# Redesigning a nanobody against a Weissella alpha/beta hydrolase

A tyrosine on one helix of the target, an alpha/beta hydrolase from Weissella, offers a binder both an aromatic ring and a hydrogen-bonding hydroxyl. Here a 114-residue nanobody is modified around that site, each round starting from the best design so far, the parent sequence. All structures, and all judgments of whether binding rises, falls or holds, come from computation rather than measurement.

Target sequence, possibly a single domain: MAVSRLSFYSKTLKMNTSVNIVLPEHPTGSGKTLLLLHGLGEDENAWLNQTRLTDYASETDITIIMPRVDRSYYTSRDGESQYFEYISQELLQRCRAWFHLSDQRSQTFIAGTSMGGFGALKTD

Starting nanobody: QVQLVESGGGLVQAGGSLRLSCAASGSTSRPLFSGWYRQAPGKQRELVAAINIFDRTKYADSVKGRFTLSRDNAKNTVYLQMNSLKPEDTAVYYCNVLAYGEYWGQGTQVTVSS

The two are predicted to dock like this:
Amino acid sequence: MAVSRLSFYSKTLKMNTSVNIVLPEHPTGSGKTLLLLHGLGEDENAWLNQTRLTDYASETDITIIMPRVDRSYYTSRDGESQYFEYISQELLQRCRAWFHLSDQRSQTFIAGTSMGGFGALKTD
Amino acid sequence: QVQLVESGGGLVQAGGSLRLSCAASGSTSRPLFSGWYRQAPGKQRELVAAINIFDRTKYADSVKGRFTLSRDNAKNTVYLQMNSLKPEDTAVYYCNVLAYGEYWGQGTQVTVSS
């Protein structure tokens, strides 16, 4: 597997931001994408540094996307709406283009300590 | 709060079998990842077998063909069937679950005598 650590400018957030992406060793065109959110007080490295996720992430054909989410997502309505748009639209679109991921909702899942309005992205 | 209850360890002769169970309580969500780790004396904890939310399984090379991981979602329980056991399989076996966080069982001893 590979771990990519990206920094880029987000038009939705109007700032530079970070995302960690775990890529499968043997990708297929029908692979699953898992959007994995950290909790309040954490950052995009939490799942990689604080859990055994990397042991599990060597499973074939799952791409794991772990974006940085600022405290405003958890603490304000405006922050929640802004990050929902960023994650559900801009981030997924960019990751799908960068890494040739499936654009189907049935192949995209979201999980983590806070899932707010992202339930509509999960088809399982 | 998730609690993990491990069972099924013990003493067995080489070539024998054991079945480990890890029952999760306090969560209604299906885990993202569940697995078994083991740690022999003086060694680091290593992954033995894992199953993801999509029922895809992974095994350490040393146990492929001998160990089978399965899941019963109705009981929130993960099973590790260990066949053709060898003395080098002797270790404390730990259940690990990734859900809304990471959870560990207390460990169950497996001892394989020659």
């Amino acid at each position: 597997m590979a771990v990519s650590r990206l920094s880029f400018y987000s038009k939705t957030l109007k700032m530079n931001t970070s995302v960690n992406i775990v890529l499968p060793e043997h990708p297929t065109g029908s692979g699953k994408t898992l959007l994995l959110l950290h909790g309040l007080g954490e950052d995009e490295n939490a799942w990689l540094n604080q859990t055994r996720l990397t042991d599990y992430a060597s499973e074939t054909d799952i791409t794991i996307i772990m974006p940085r989410v600022d405290r405003s997502y958890y603490t304000s309505r405006d922050g929640e709406s802004q990050y929902f748009e960023y994650i559900s639209q801009e981030l997924l679109q960019r990751c799908r283009a960068w890494f040739h991921l499936s654009d189907q909702r049935s192949q995209t899942f979201i999980a983590g300590t806070s899932m707010g309005g992202f339930g509509a992205l999960k088809t399982d | 709060q998730v609690q993990l209850v491990e069972s099924g360890g013990g003493l067995v002769q080489a070539g024998g079998s054991l079945r480990l169970s890890c029952a999760a309580s306090g969560s209604t969500s299906r885990p993202l990842f569940s697995g078994w780790y083991r740690q022999a004396p003086g060694k680091q904890r290593e992954l033995v077998a894992a199953i993801n939310i999509f029922d895809r399984t992974k095994y350490a090379d040393s146990v492929k063909g001998r160990f089978t991981l399965s899941r019963d979602n109705a009981k929130n329980t993960v099973y590790l069937q260990m066949n053709s056991l060898k003395p080098e399989d002797t270790a404390v076996y730990y259940c690990n679950v990734l859900a809304y966080g990471e959870y560990w069982g207390q460990g169950t001893q497996v001892t394989v005598s020659s």

Numbering is sequential along each chain and follows no antibody scheme. The helical tyrosine is target Y56. Beside it, target L34, I64, F109 and A111 present nonpolar side chains from strands.

## Round 1: F to L at position 33

Binder F33, in CDR1, rests against target L53 and Y56. The predicted effect of leucine here is unfavorable, and the parent sequence stays. The variant cannot be placed reliably on the target; perhaps the smaller side chain covers too little of the helix.

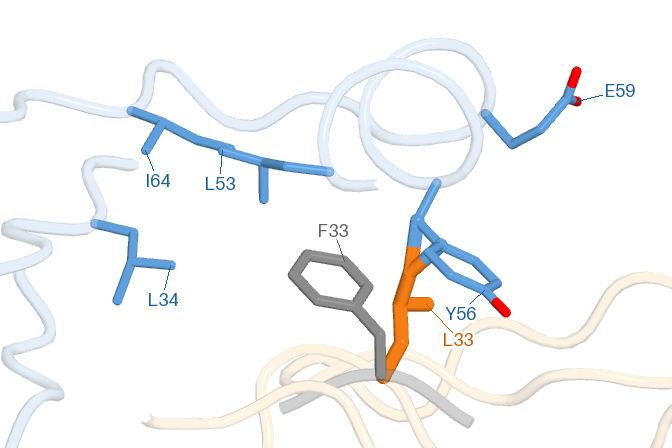
F to L at position 33 near target L53 and Y56, with the old side chain gray, the new one orange and target residues blue. Each close-up shows one of several predicted models, with close polar atoms joined by dashes; the text counts only contacts that most of the models share.

## Round 2: F to M at position 54

F54, in CDR2, touches target K32, I62 and F109. Due to methionine, the modelled interaction is undermined, and the substitution is dropped. Again no dependable pose emerges, suggesting that a flexible chain is a poor substitute for a flat ring here.

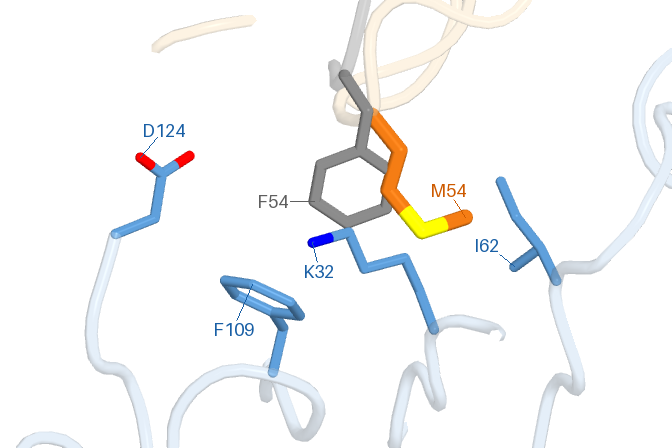
F to M at position 54, overlaid on the earlier pose, with target K32, I62 and F109.

## Round 3: L to I at position 32

L32, in CDR1, lies against target L34 and A111. What isoleucine does to predicted binding is strengthen it greatly, and this variant becomes the parent sequence. I32 keeps the same partners, while binder F33 gains target I64, binder I53 gains F109 and binder F54 gains Q107. Branching nearer the backbone may seat both loops better against the strands.

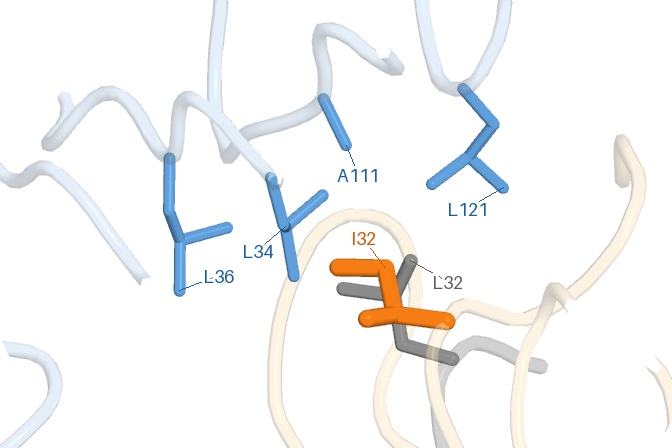
L to I at position 32, with target L34, L36 and A111.

## Round 4: N to H at position 96

N96, in CDR3, both touches and hydrogen-bonds to target Y56. Histidine is computed to be unfavorable and is not kept. It retains a hydrogen bond to Y56 and reaches target R52, but binder F33 leaves I64 and binder Y100 loses a backbone hydrogen bond to T113. The bulkier ring may displace the neighboring loops.

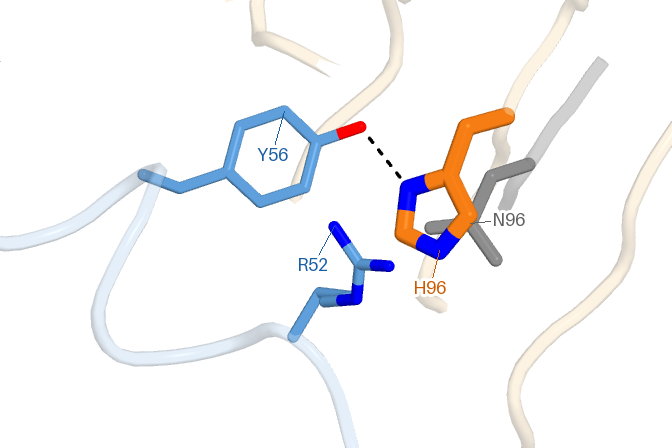
N to H at position 96, with target R52 and Y56.

## Round 5: S to N at position 34

Binder S34, in CDR1, only grazes target Y56. With asparagine, the predicted interaction is essentially undisturbed, and the parent sequence stays. N34 is equally peripheral, which probably explains the tolerance, although backbone hydrogen bonds from binder N96 to Y56 and from binder Y100 to T113 disappear.

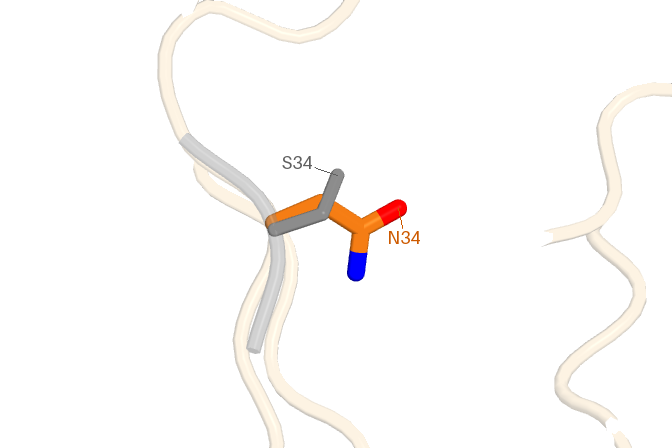
S to N at position 34, with no target residue close enough to draw.

## Round 6: L to P at position 98

L98, in CDR3, sits against target L53 and Y56. What proline does to modelled binding is weaken it severely, so leucine remains. No trustworthy pose is found. Proline shortens the nonpolar reach and constrains the backbone, either of which could be responsible.

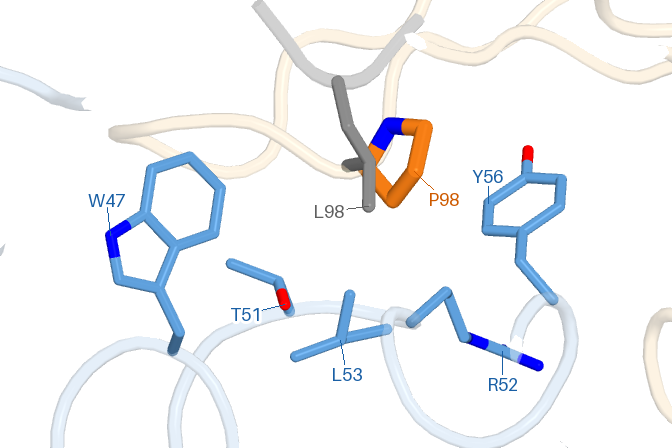
L to P at position 98, overlaid on the earlier pose, with target W47, L53 and Y56.

## Round 7: S to T at position 34 and Y to G at position 100

Binder S34 skims target Y56, while Y100, in CDR3, hydrogen-bonds through its backbone to target T113. The pair is predicted to be favorable, and both substitutions enter the parent sequence.

T34 stays peripheral, and G100 keeps a backbone hydrogen bond to T113, which needs no ring. The backbone of binder G35 now bonds to Y56, while that of N96 no longer does, and F54 leaves Q107. The loops may settle more comfortably, but neither substitution can be credited alone.

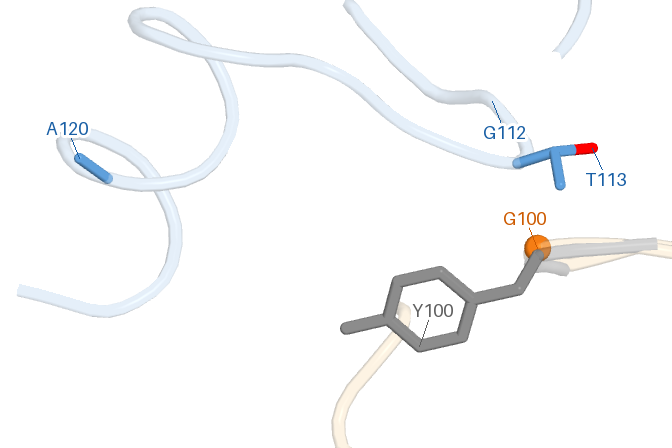
Y to G at position 100, with target G112 and T113.

## Round 8: G to R at position 35

G35, in CDR1, makes that backbone hydrogen bond to target Y56. Due to arginine, the computed interaction is badly undermined, and glycine stays. R35 presses on Y56 and forms a salt bridge with target E59, but binder F33 loses L53 and I64, and binder Y37 loses its packing on R52. The long side chain appears to disrupt more than the salt bridge repays.

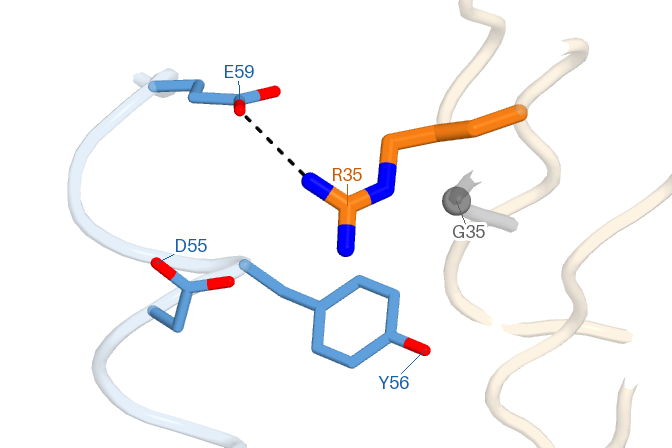
G to R at position 35, with target D55, Y56 and E59.

## Round 9: F to I at position 33

Binder F33 now spans target L53, Y56, I62 and I64. What isoleucine does to predicted binding is weaken it, and the parent sequence stands. I33 reaches only Y56, and the G35 hydrogen bond is lost, though binder Y37 gains one to Y56. Together with the leucine result, this suggests that the ring is needed to bridge helix and strand.

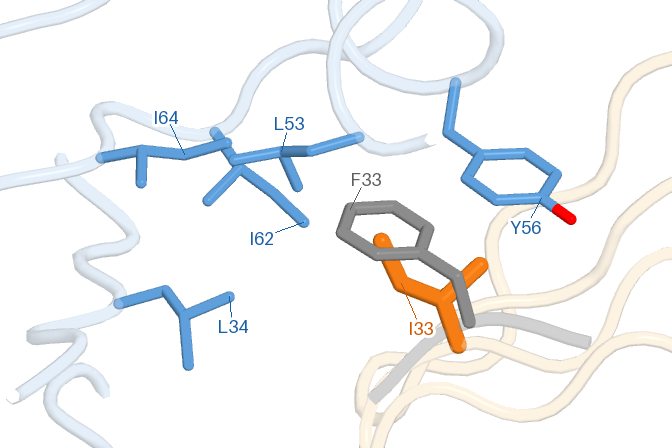
F to I at position 33, with target L53, Y56, I62 and I64.

## Round 10: I to V at position 53

Binder I53, in CDR2, leans on target F109. Valine has no appreciable predicted effect and is not adopted. It still meets F109, while binder F54 trades F109 for Q107 and binder F33 gains L34. Either branched side chain seems sufficient.

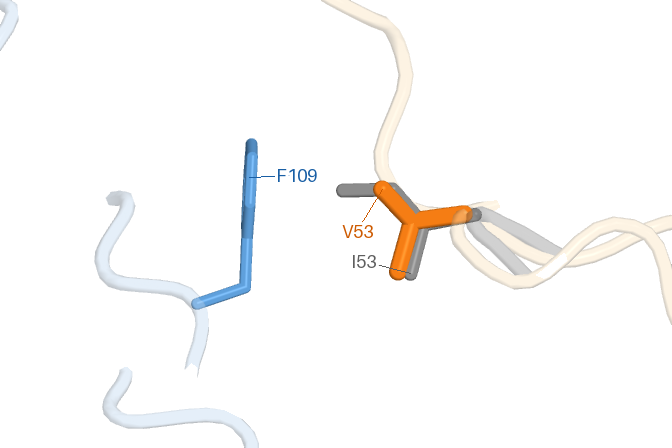
I to V at position 53, with target F109.

## Round 11: G to P at position 101

G101, in CDR3, lies at the fringe of target W47. With proline, the modelled interaction is undermined, so glycine is retained. P101 touches T113, binder I32 gains W47 and binder L98 gains T51, but binder F33 loses I64. A stiffer loop may shift the nanobody away from that nonpolar contact.

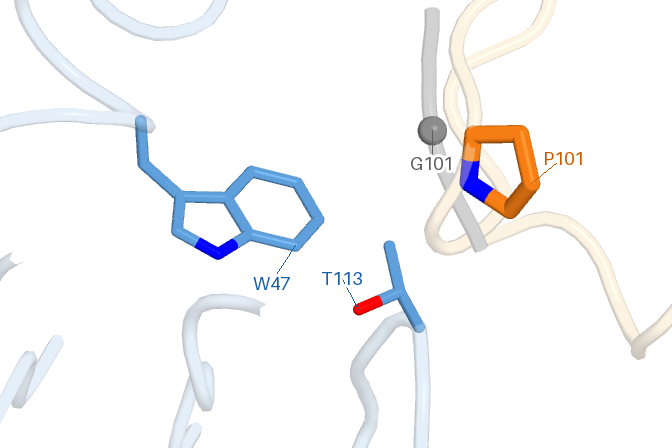
G to P at position 101, with target W47 and T113.

## Round 12: R to K at position 30 and G to A at position 35

In CDR1, R30 brushes target F109 and G35 hydrogen-bonds to Y56. What the pair does to predicted binding is weaken it sharply, and neither substitution is kept. K30 remains marginal, near target F109 and K122. A35 packs against Y56 in place of the hydrogen bond, and binder N96 loses its packing there. Crowding at position 35 would fit the arginine result, but lysine may also contribute.

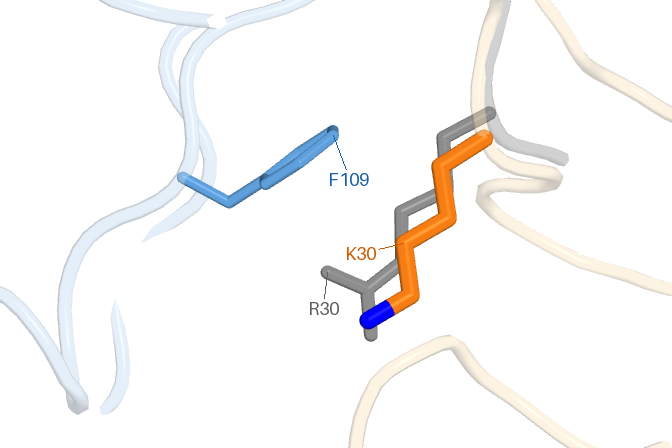
R to K at position 30, with target F109.

## Round 13: N to Y at position 52

Binder N52, in CDR2, contacts target I62. Tyrosine is computed to be strongly unfavorable and is discarded. The variant has no reliable pose, possibly because the ring cannot fit beside this target loop.

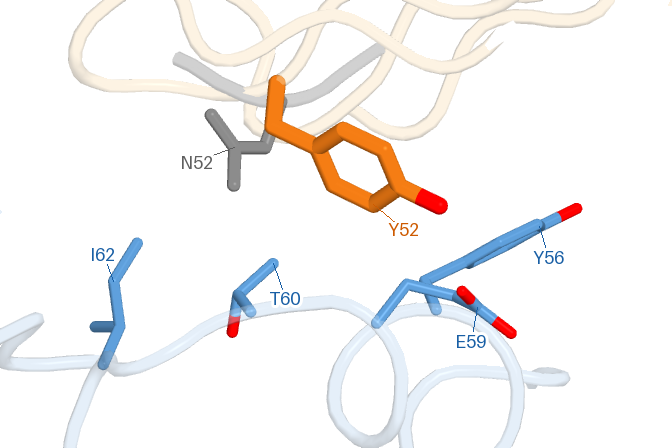
N to Y at position 52, with target Y56, E59, T60 and I62.

## Round 14: N to Y at position 52 and E to Q at position 102

Binder N52 meets target I62, while E102, in CDR3, touches T51 and hydrogen-bonds to the backbone of target R52. Due to the pair, the predicted interaction is severely undermined, and the parent sequence is unchanged. The pose is again uncertain. Tyrosine alone does as much, so glutamine's own effect is unknown.

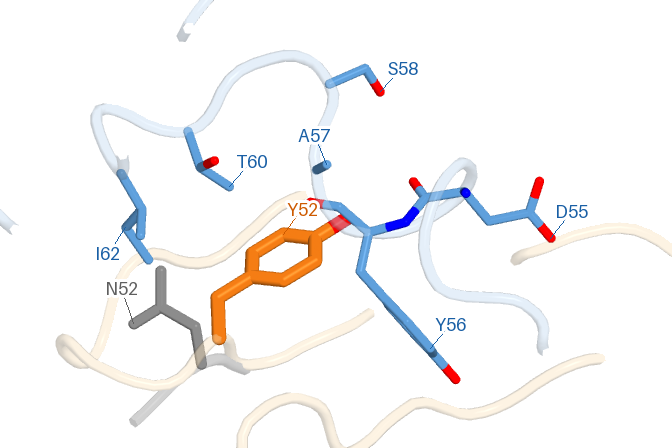
N to Y at position 52, overlaid on the earlier pose, with target Y56, T60 and I62.

## Round 15: L to M at position 98

Binder L98 now rests on target W47, L53 and Y56. What methionine does to modelled binding is weaken it, and leucine stays. M98 keeps these partners and adds T51, so the contacts do not explain the decline. Leucine's branched shape may simply fit better.

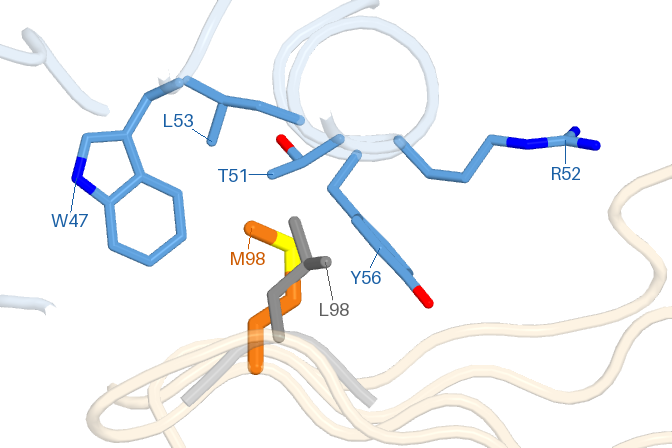
L to M at position 98, with target W47, T51, L53 and Y56.

## Round 16: N to D at position 52

Binder N52 lies against target I62. The predicted effect of aspartate is favorable, and it joins the parent sequence. Similar in size to asparagine, D52 keeps the I62 contact. Binder F54 regains Q107 and binder R56 meets target K32. However, binder K58 loses its hydrogen bonds, N96 loses its packing on Y56, and binder R45 approaches the like-charged target R52. These mixed changes leave the reason for the gain unclear.

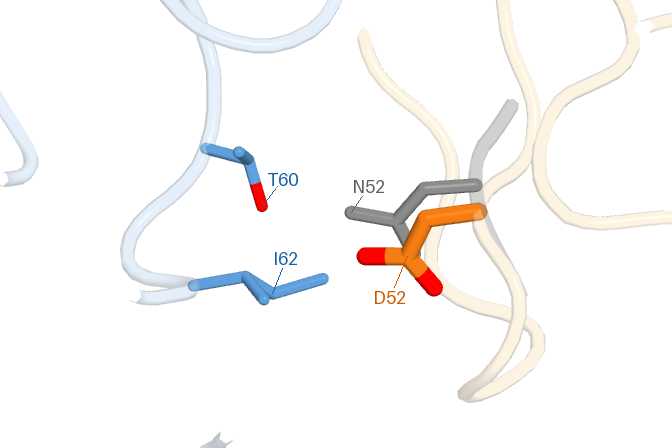
N to D at position 52, with target T60 and I62.

## The resulting design

The best design carries L to I at position 32, S to T at position 34, N to D at position 52 and Y to G at position 100. It is predicted to bind far better than the starting nanobody, with a confidently modelled interface.

Its sequence: QVQLVESGGGLVQAGGSLRLSCAASGSTSRPIFTGWYRQAPGKQRELVAAIDIFDRTKYADSVKGRFTLSRDNAKNTVYLQMNSLKPEDTAVYYCNVLAGGEYWGQGTQVTVSS

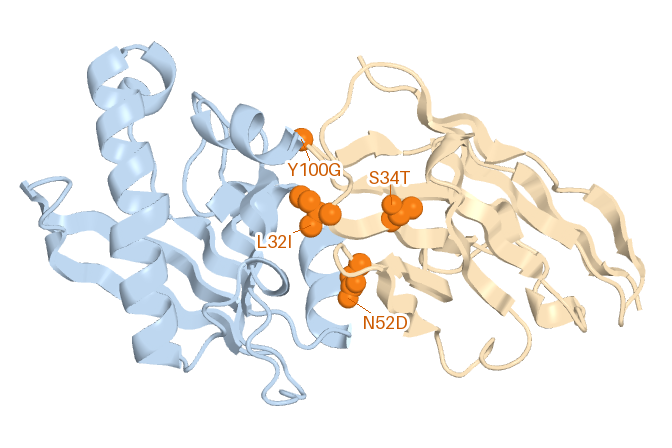
The final complex, with the target pale blue, the binder pale orange and the substituted side chains as orange spheres.

## What the target wants

The predictions favor a close fit around target Y56: phenylalanine at binder position 33, leucine at 98, asparagine at 96 and glycine at 35, whose backbone bonds to the tyrosine. Binder Y37, E102 and W104 support this by engaging target R52, though none is varied alone.

Toward the strands, they favor isoleucine at 32 against target L34 and A111, phenylalanine at 54, and isoleucine or valine at 53 against F109. Position 52 suits a compact side chain beside target I62, preferably aspartate. Position 34 tolerates small polar residues, and position 100 can hold target T113 through its backbone alone.

The predictions argue against removing the rings at 33 and 54, adding bulk at 35, 52 or 96, and placing proline at 98 or 101. In these models, a new contact, even a salt bridge, is a poor trade when it comes with lost nonpolar packing around F33.